# Fitting a helical minibinder to archaeal MazG

How does a small protein cover a helix that is both greasy and charged? This site on an archaeal MazG nucleotide pyrophosphohydrolase mixes phenylalanine, leucines and valines with several acidic residues and a lysine. Hydrocarbon gains from leaving water, whereas a buried charge is costly unless it finds a partner.

Target sequence: MNDQQAAVADFVETYDLETPPEFRLLDLVSEVGELAKDANTSTEYGTEPEELALASDEIGDVLFATLALADSLDIDAEAALEEALEKYERRMDADETPGSAE

Starting binder, 78 residues: SNIEEDEEAIRQQVYMMVAILDHVGNGEYEDARAVLNDLQAAHARAAAEITDPQLRRRLAKVERGADDMEIVVSGNLQ

The predicted pose of the binder on its target:
């Protein structure tokens, strides 16, 4: 993950695409909005859930926007993901009891 | 117009987009519709006045996002 964030930062520098964080947020919101539109239209708003169609380049756009936003805020995305995973693991462990696993 | 003021106008549109996503995430499609109407009006005003090429590229991204949100919101209100 850190290598990917560095690659995004290098791309931004190479092409002079430095952008204030609020406008990196614009990019991210726009890409998530496109995913939402494609999910709704491909599934007829949930009535045909098996028809879900999302392209890999749309996922890539969201990832790029996320990493670019993190970089603009001086956030280490790899460390942030690790913290989130630790938080999720604590929530999962709290929901598992010996009696319920059986 | 003043670039700083123009940039602020677009920043406010970003915050409207965030509010729309929050409403959509909560299933509040009538509220999302109201904010989207305001966003579309604000975008039209900005698009008529802003000439800076970089800011126009940002406006184009807002427009694409608003068009996607229109499809999501309108389809869920049907």
């Amino acid at each position: 993950m850190n290598d990917q964030q560095a690659a995004v930062a290098d791309f931004v520098e190479t092409y002079d695409l430095e952008t204030p964080p609020e406008f990196r947020l614009l990019d991210l919101v726009s890409e998530v909005g496109e995913l939402a539109k494609d999910a709704n239209t491909s599934t007829e708003y949930g009535t045909e859930p098996e028809e879900l169609a999302l392209a890999s380049d749309e996922i890539g756009d969201v990832l790029f926007a996320t990493l670019a936003l993190a970089d603009s805020l001086d956030i280490d995305a790899e460390a942030a993901l690790e913290e989130a995973l630790e938080k999720y693991e604590r929530r999962m462990d709290a929901d598992e009891t010996p009696g319920s696993a059986e | 117009s003043n670039i700083e003021e123009d940039e602020e106008a677009i920043r406010q549109q970003v915050y409207m987009m965030v509010a729309i996503l929050d409403h959509v995430g909560n299933g509040e499609y009538e509220d999302a519709r109201a904010v989207l109407n305001d966003l579309q009006a604000a975008h039209a005003r900005a698009a008529a006045e802003i000439t800076d090429p970089q800011l126009r590229r940002r406006l184009a991204k807002v427009e694409r996002g608003a068009d996607d949100m229109e499809i999501v919101v309108s389809g869920n209100l049907q």

Structures and effects on binding are all computed rather than measured, with each outcome reflecting how a structure prediction model rates the interface.

Target residues are labelled as such throughout, and all others belong to the binder. Initially, binder helix 1 lies against target Glu22, Phe23, Leu25, Leu26 and Val29, while helix 3 reaches from target Phe23 to the loop holding target Tyr45. Each trial mutates the working design, meaning the best one so far.

## Trial 1: Arg11→Ala and Val72→Ile

With Arg11→Ala and Val72→Ile, the binder scores about level with the start. Arg11, on helix 1, forms a salt bridge with target Glu22, which alanine cannot do. Val72, on helix 3, rests against target Ala36 and Lys37. The variant's placement is too uncertain to describe its contacts, and neither mutation is kept.

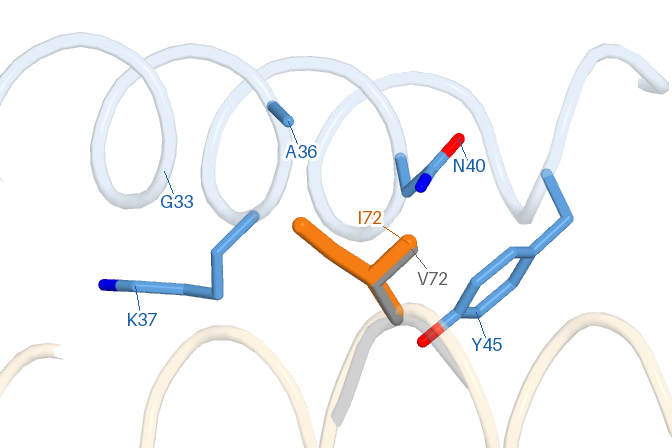
Val72→Ile overlaid on the earlier pose, with the old side chain gray, the new one orange, and target residues including Ala36 and Lys37 blue. Each close-up shows one of several predicted models, with close polar atoms joined by dashes; the description keeps to bonds found in a majority of the models.

## Trial 2: Gln13→Met, Arg58→His and Arg64→Lys

Together, Gln13→Met, Arg58→His and Arg64→Lys score far above the start, and all are carried forward. On helix 3, His58 retains arginine's contact with target Phe23, while position 64 switches its salt bridge from target Glu31 to target Glu34. Lys61 in turn leaves target Asp27 for target Glu31, and joins Met17 against target Ser30. Position 13 makes no lasting contact in either form. Better charge pairing may contribute, but no single mutation can take the credit.

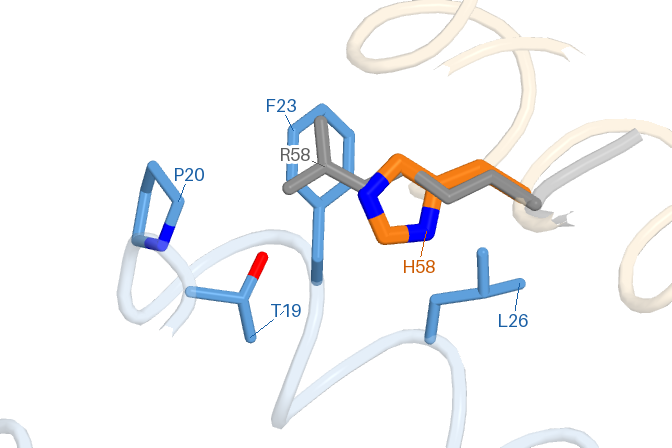
Arg58→His beside target Thr19, Pro20, Phe23 and Leu26.

## Trial 3: Asp68→Ser and Val72→Ile

Asp68→Ser with Val72→Ile is computed to be strongly unfavorable, and both are dropped. Asp68, on helix 3, lies near the like charge of target Glu34 but pairs with target Lys37. Serine removes the repulsion and the salt bridge together. Ile72 touches the same residues as valine. Its tolerance in trial 1 casts some suspicion on serine, although that background was different.

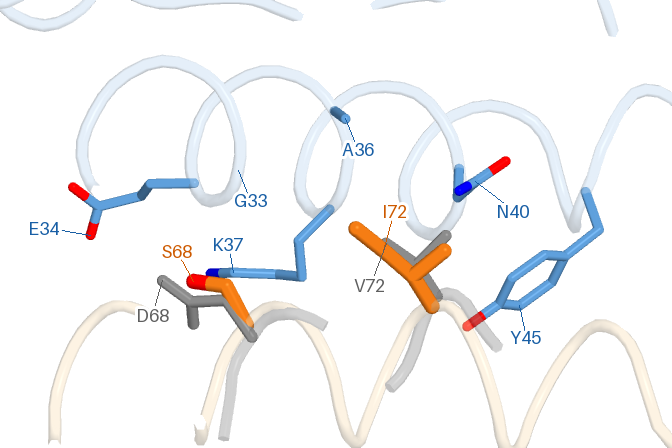
Asp68→Ser and Val72→Ile near target Glu34, Ala36 and Lys37.

## Trial 4: Val14→Thr

Val14→Thr raises predicted affinity and enters the working design. Threonine has nearly valine's shape and keeps this helix 1 position against target Leu25 and Leu26, while Glu7 gains contact with target Phe23. No hydrogen bond to the target appears for the new hydroxyl, so the contacts leave the benefit largely unexplained.

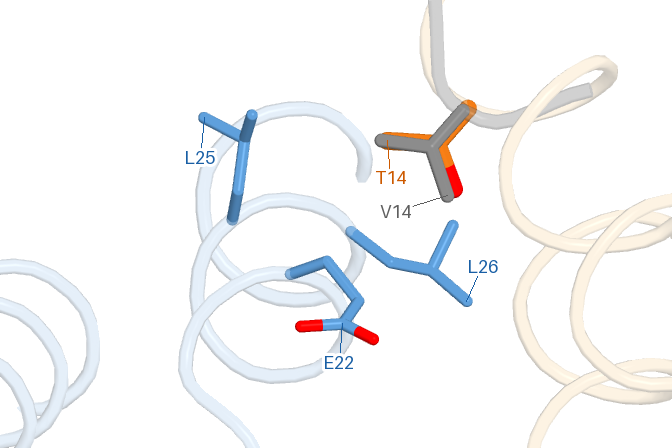
Val14→Thr with target Glu22, Leu25 and Leu26.

## Trial 5: Gln54→Asn and His58→Glu

After Gln54→Asn and His58→Glu, predicted affinity is essentially unchanged, and neither is adopted. Shortening residue 54 removes a glancing contact with target Glu18 and Thr19. Glu58 still meets target Phe23 but lacks histidine's hydrogen bond to target Thr19 and its contact with target Leu26. Lys61 returns from target Glu31 to target Asp27. The lost interactions seem dispensable in this combination.

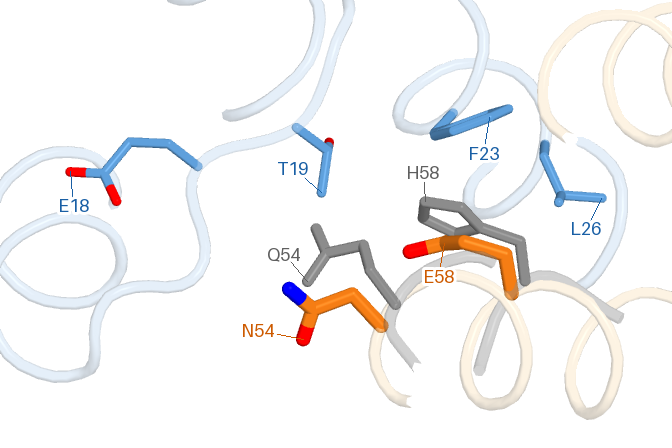
His58→Glu and Gln54→Asn near target Glu18, Thr19, Phe23 and Leu26.

## Trial 6: Met17→Ala, Ala42→Arg and Lys64→Arg

The combination of Met17→Ala, Ala42→Arg and Lys64→Arg underperforms in silico and is set aside. Met17 stretches from helix 1 across target Leu26, Val29 and Ser30, whereas alanine only grazes target Val29. Arg64 keeps lysine's charge yet loses the salt bridge to target Glu34. Either loss could matter, while position 42, on helix 2, stays out of the interface.

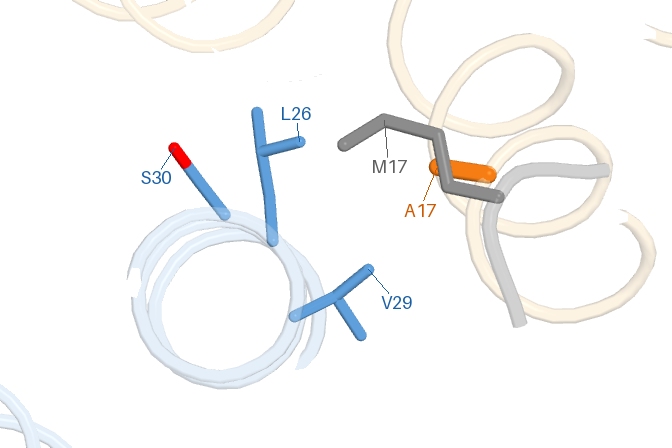
Met17→Ala facing target Leu26, Val29 and Ser30.

## Trial 7: Glu7→Lys, Gly65→Leu and Ile71→Met

A variant bearing Glu7→Lys, Gly65→Leu and Ile71→Met scores far below the working design and is discarded. Lys7 still touches target Phe23, and Met71 preserves both the contact with target Lys37 and the backbone hydrogen bond to target Tyr45. Leu65 adds bulk against target Val29 and Ser30, where glycine hardly reached. That bulk may displace helix 3, since His58, Asp68 and Val72 all lose contacts, but its effect is not isolated.

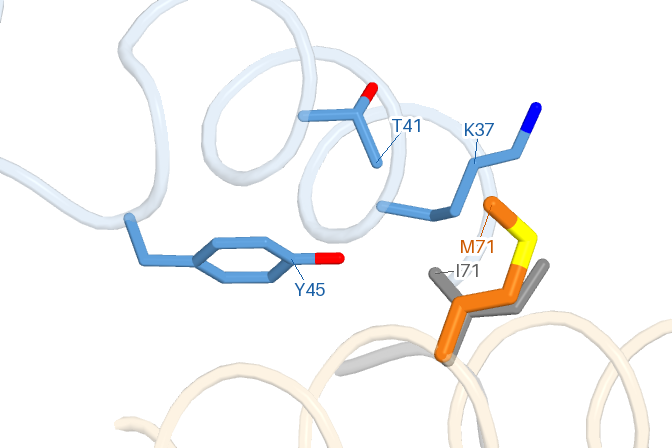
Ile71→Met beside target Lys37, Thr41 and Tyr45.

## Trial 8: Leu55→Ile

Leu55→Ile is computed to be neutral, so leucine stays. This helix 3 residue only brushes target Phe23, and its isomer makes no persistent contact. So marginal an interaction probably contributes little.

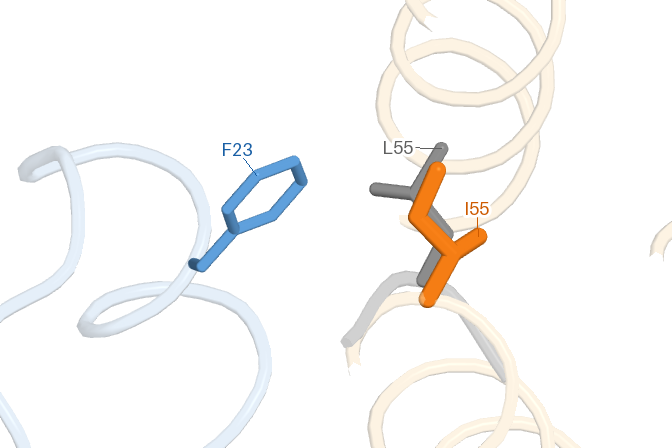
Leu55→Ile near target Phe23.

## Trial 9: Val72→Leu

With Val72→Leu alone, predicted affinity is much lower, and valine is retained. Valine sits against target Ala36 and Lys37, while leucine trades the latter for target Asn40. Farther along helix 3, His58 loses contact with target Leu26. Both side chains are hydrophobic, so the likely problem is fitting a longer, differently branched group where the helices approach closely.

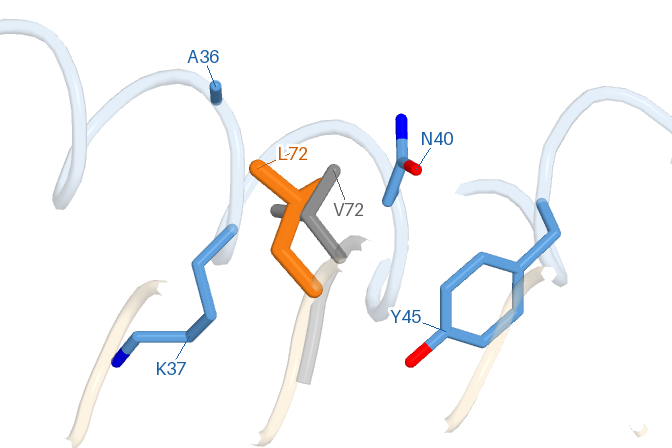
Val72→Leu among target Ala36, Lys37, Asn40 and Tyr45.

## Trial 10: Ile10→Leu, Ile71→Phe and Val72→Ser

Ile10→Leu, Ile71→Phe and Val72→Ser together underperform severely in silico, and none is kept. In the working design, Ile10 covers target Phe23, while Ile71 and Val72 both lie against target Lys37. A bulky ring beside a small polar residue could spoil that packing, but the prediction offers no reliable arrangement in which to check.

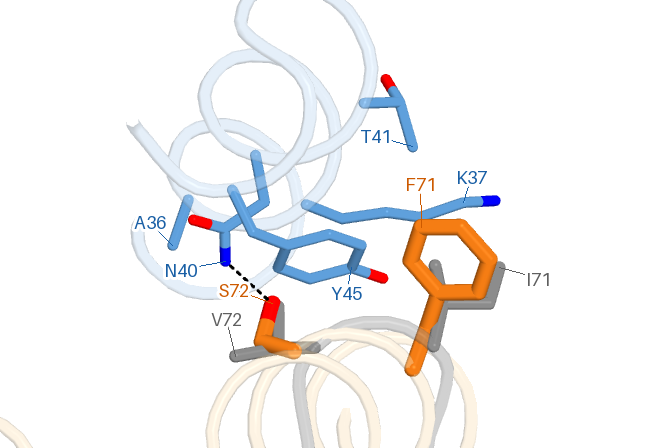
Ile71→Phe and Val72→Ser with target Ala36, Lys37 and Tyr45.

## Trial 11: His58→Val

His58→Val scores far below the working design, which keeps its histidine. Valine touches target Phe23 but loses target Thr19 and Leu26, and Lys61 exchanges target Glu31 for target Asp27. Glutamate showed these same changes without penalty in trial 5, so they cannot suffice as an explanation. Here Lys61 also leaves target Leu26, and valine's short, branched shape may suit this helical position poorly.

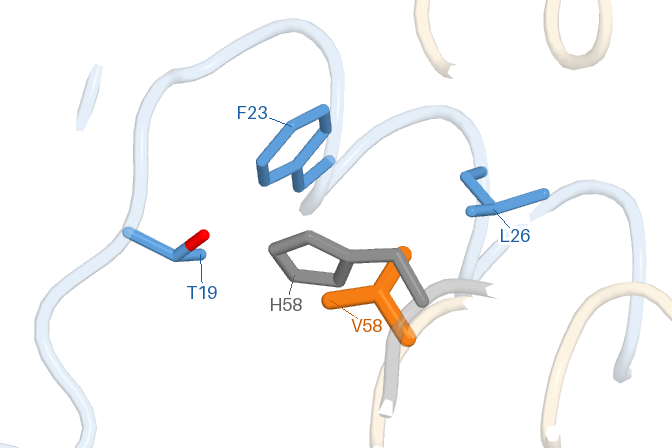
His58→Val beside target Thr19, Phe23 and Leu26.

## Trial 12: Asn37→Asp and Asp67→Asn

The pair Asn37→Asp and Asp67→Asn outperforms the working design in silico and is carried forward. In effect, a negative charge moves from helix 3 to helix 2, though neither position steadily touches the target before or after. Val72 gains target Asn40, Leu21 leaves target Val29, and Asp68 stops packing against target Glu34 while remaining near it. The benefit is presumably indirect and cannot be assigned to either mutation.

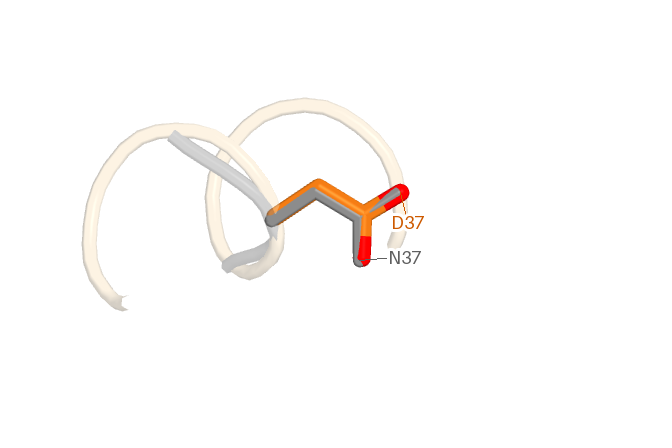
Asn37→Asp on the binder, with no target residue close enough to draw.

## Trial 13: Asn2→Ser, His43→Tyr and Arg45→Glu

Introducing Asn2→Ser, His43→Tyr and Arg45→Glu leaves predicted affinity about the same, and the working design stands. Position 2 lies in a loop and the others on helix 2, all without sustained target contact. The packing shifts of trial 12 reverse at no evident cost, which weakens them as an explanation for that gain.

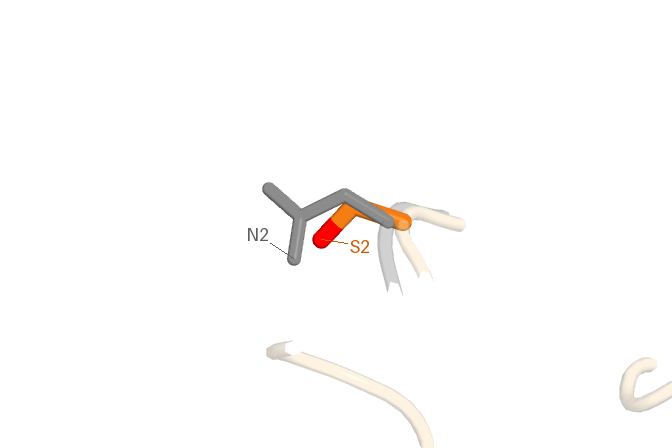
Asn2→Ser on the binder, with no target residue in drawing range.

## Trial 14: Lys61→Arg and Asp68→Trp

Lys61→Arg combined with Asp68→Trp is computed to be highly unfavorable and is rejected. Lys61 lays its hydrocarbon stem on target Leu26 and pairs its charge with target Glu31, while Asp68 adjoins target Lys37. Arginine conserves the charge, making the large tryptophan the likelier culprit, but the variant cannot be placed confidently enough to confirm this.

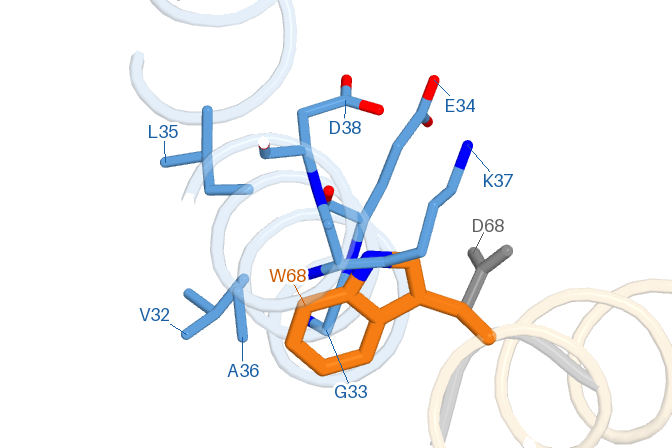
Asp68→Trp superimposed on the earlier pose, near target Gly33, Glu34 and Lys37.

## Trial 15: Leu21→Met, Lys61→Glu and Val72→Ala

With Leu21→Met, Lys61→Glu and Val72→Ala, predicted affinity falls sharply, so all are dropped. Leu21 now rests on target Val32, and Val72 on target Ala36, Lys37 and Asn40. Alanine offers less packing surface, and Glu61 would repel lysine's partner, target Glu31. These remain chemical inferences, because no dependable binding geometry emerges.

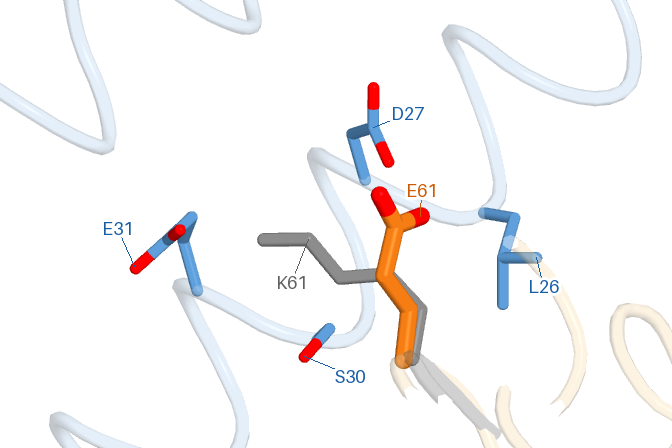
Lys61→Glu overlaid on the earlier pose, with target Leu26, Asp27, Ser30 and Glu31.

## Trial 16: His43→Tyr

On its own, His43→Tyr scores on a par with the working design and is not adopted. Neither ring engages the target from helix 2. As in trial 13, His58 loses target Leu26 and Val72 loses target Asn40, suggesting that these contacts can come and go cheaply.

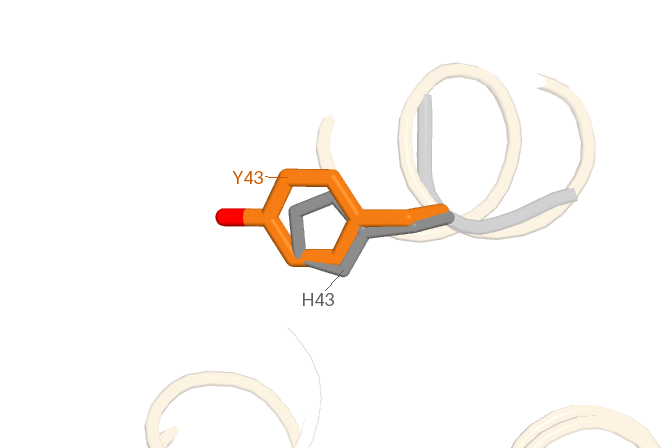
His43→Tyr on the binder, with no target residue near enough to show.

## Trial 17: Leu55→Ile, Lys61→Glu and Asp68→Glu

Leu55→Ile, Lys61→Glu and Asp68→Glu jointly underperform by a wide margin in silico, and none is retained. Glu61 stays against target Leu26 and hydrogen-bonds to target Ser30, but the salt bridge gives way to like charges near target Asp27 and Glu31. Glu68 adds a hydrogen bond to the backbone of target Glu34 while remaining near its charge. Ile55 loses target Phe23, though that mutation was neutral earlier. Repulsion plausibly outweighs the new hydrogen bonds.

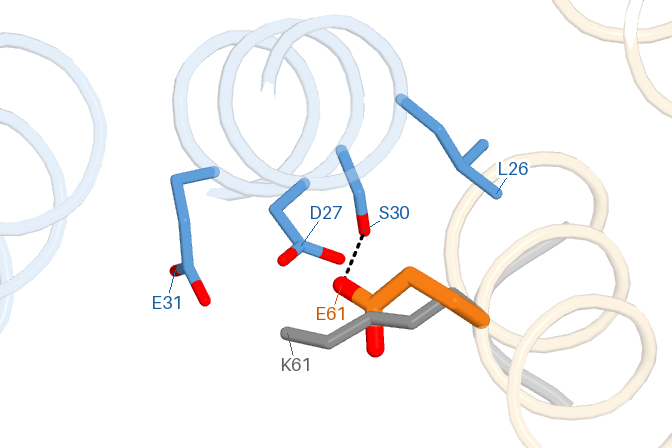
Lys61→Glu facing target Leu26, Asp27, Ser30 and Glu31.

## Trial 18: Met17→Trp, Lys64→His and Val72→His

The variant with Met17→Trp, Lys64→His and Val72→His scores far below the working design and is discarded. Rigid rings replace the flexible methionine over target Leu26, Val29 and Ser30 and the compact valine beside target Ala36. His64, probably uncharged, would be a weaker partner than lysine for target Glu34. Any of these could hurt, and the variant's position on the target is unresolved.

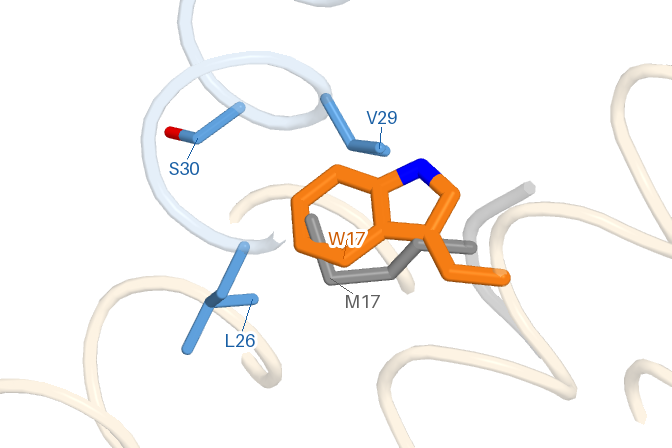
Met17→Trp laid onto the earlier pose, beside target Leu26, Val29 and Ser30.

## Trial 19: Leu21→Val

Leu21→Val is computed to be unfavorable, and leucine remains. Leucine reaches from helix 1 to target Val32, whereas the shorter valine merely skims target Val29. Nearby, Val18 shifts from target Val29 to target Leu25. Reach appears to matter here as well as hydrophobicity.

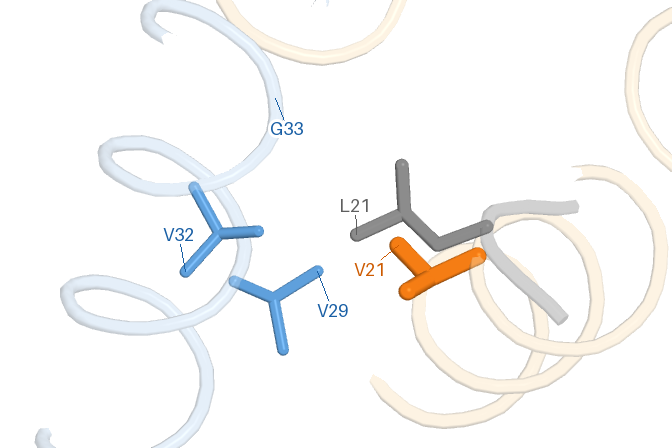
Leu21→Val near target Val29, Val32 and Gly33.

## The resulting design

The best design overall comes from trial 12 and scores far above the start, with a confidently predicted interface. It carries Gln13→Met, Val14→Thr, Asn37→Asp, Arg58→His, Arg64→Lys and Asp67→Asn.

Final sequence: SNIEEDEEAIRQMTYMMVAILDHVGNGEYEDARAVLDDLQAAHARAAAEITDPQLRRHLAKVEKGANDMEIVVSGNLQ

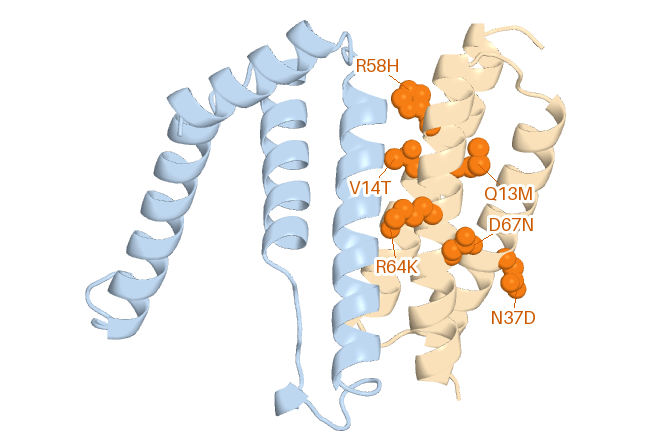
The final complex, with the target pale blue, the binder pale orange, and side chains that differ from the start as orange spheres.

## What this target wants from a binder

The predictions favor two helices sharing the target's nonpolar stretch. On helix 1, Ile10 covers target Phe23, Thr14 and Tyr15 meet target Leu25, and Met17 and Val18 cover target Val29. Single mutations support threonine over valine at 14 and the longer leucine over valine at 21. Evidence for a long, flexible side chain at 17 comes only from combined mutations.

On helix 3, the predictions favor histidine over valine at 58, against target Phe23, although glutamate is tolerated alongside Asn54. Lysines at 61 and 64 complement target Glu31 and Glu34. Around target Lys37, the favored arrangement is a short aspartate at 68, isoleucine at 71 with its backbone hydrogen bond to target Tyr45, and a compact valine at 72.

The clearest predicted liabilities are valine at 58, leucine at 72 and, less severely, valine at 21. Negative charge at 61 and added bulk at 17, 65 or 68 also look best avoided, though each appears only in company with other mutations.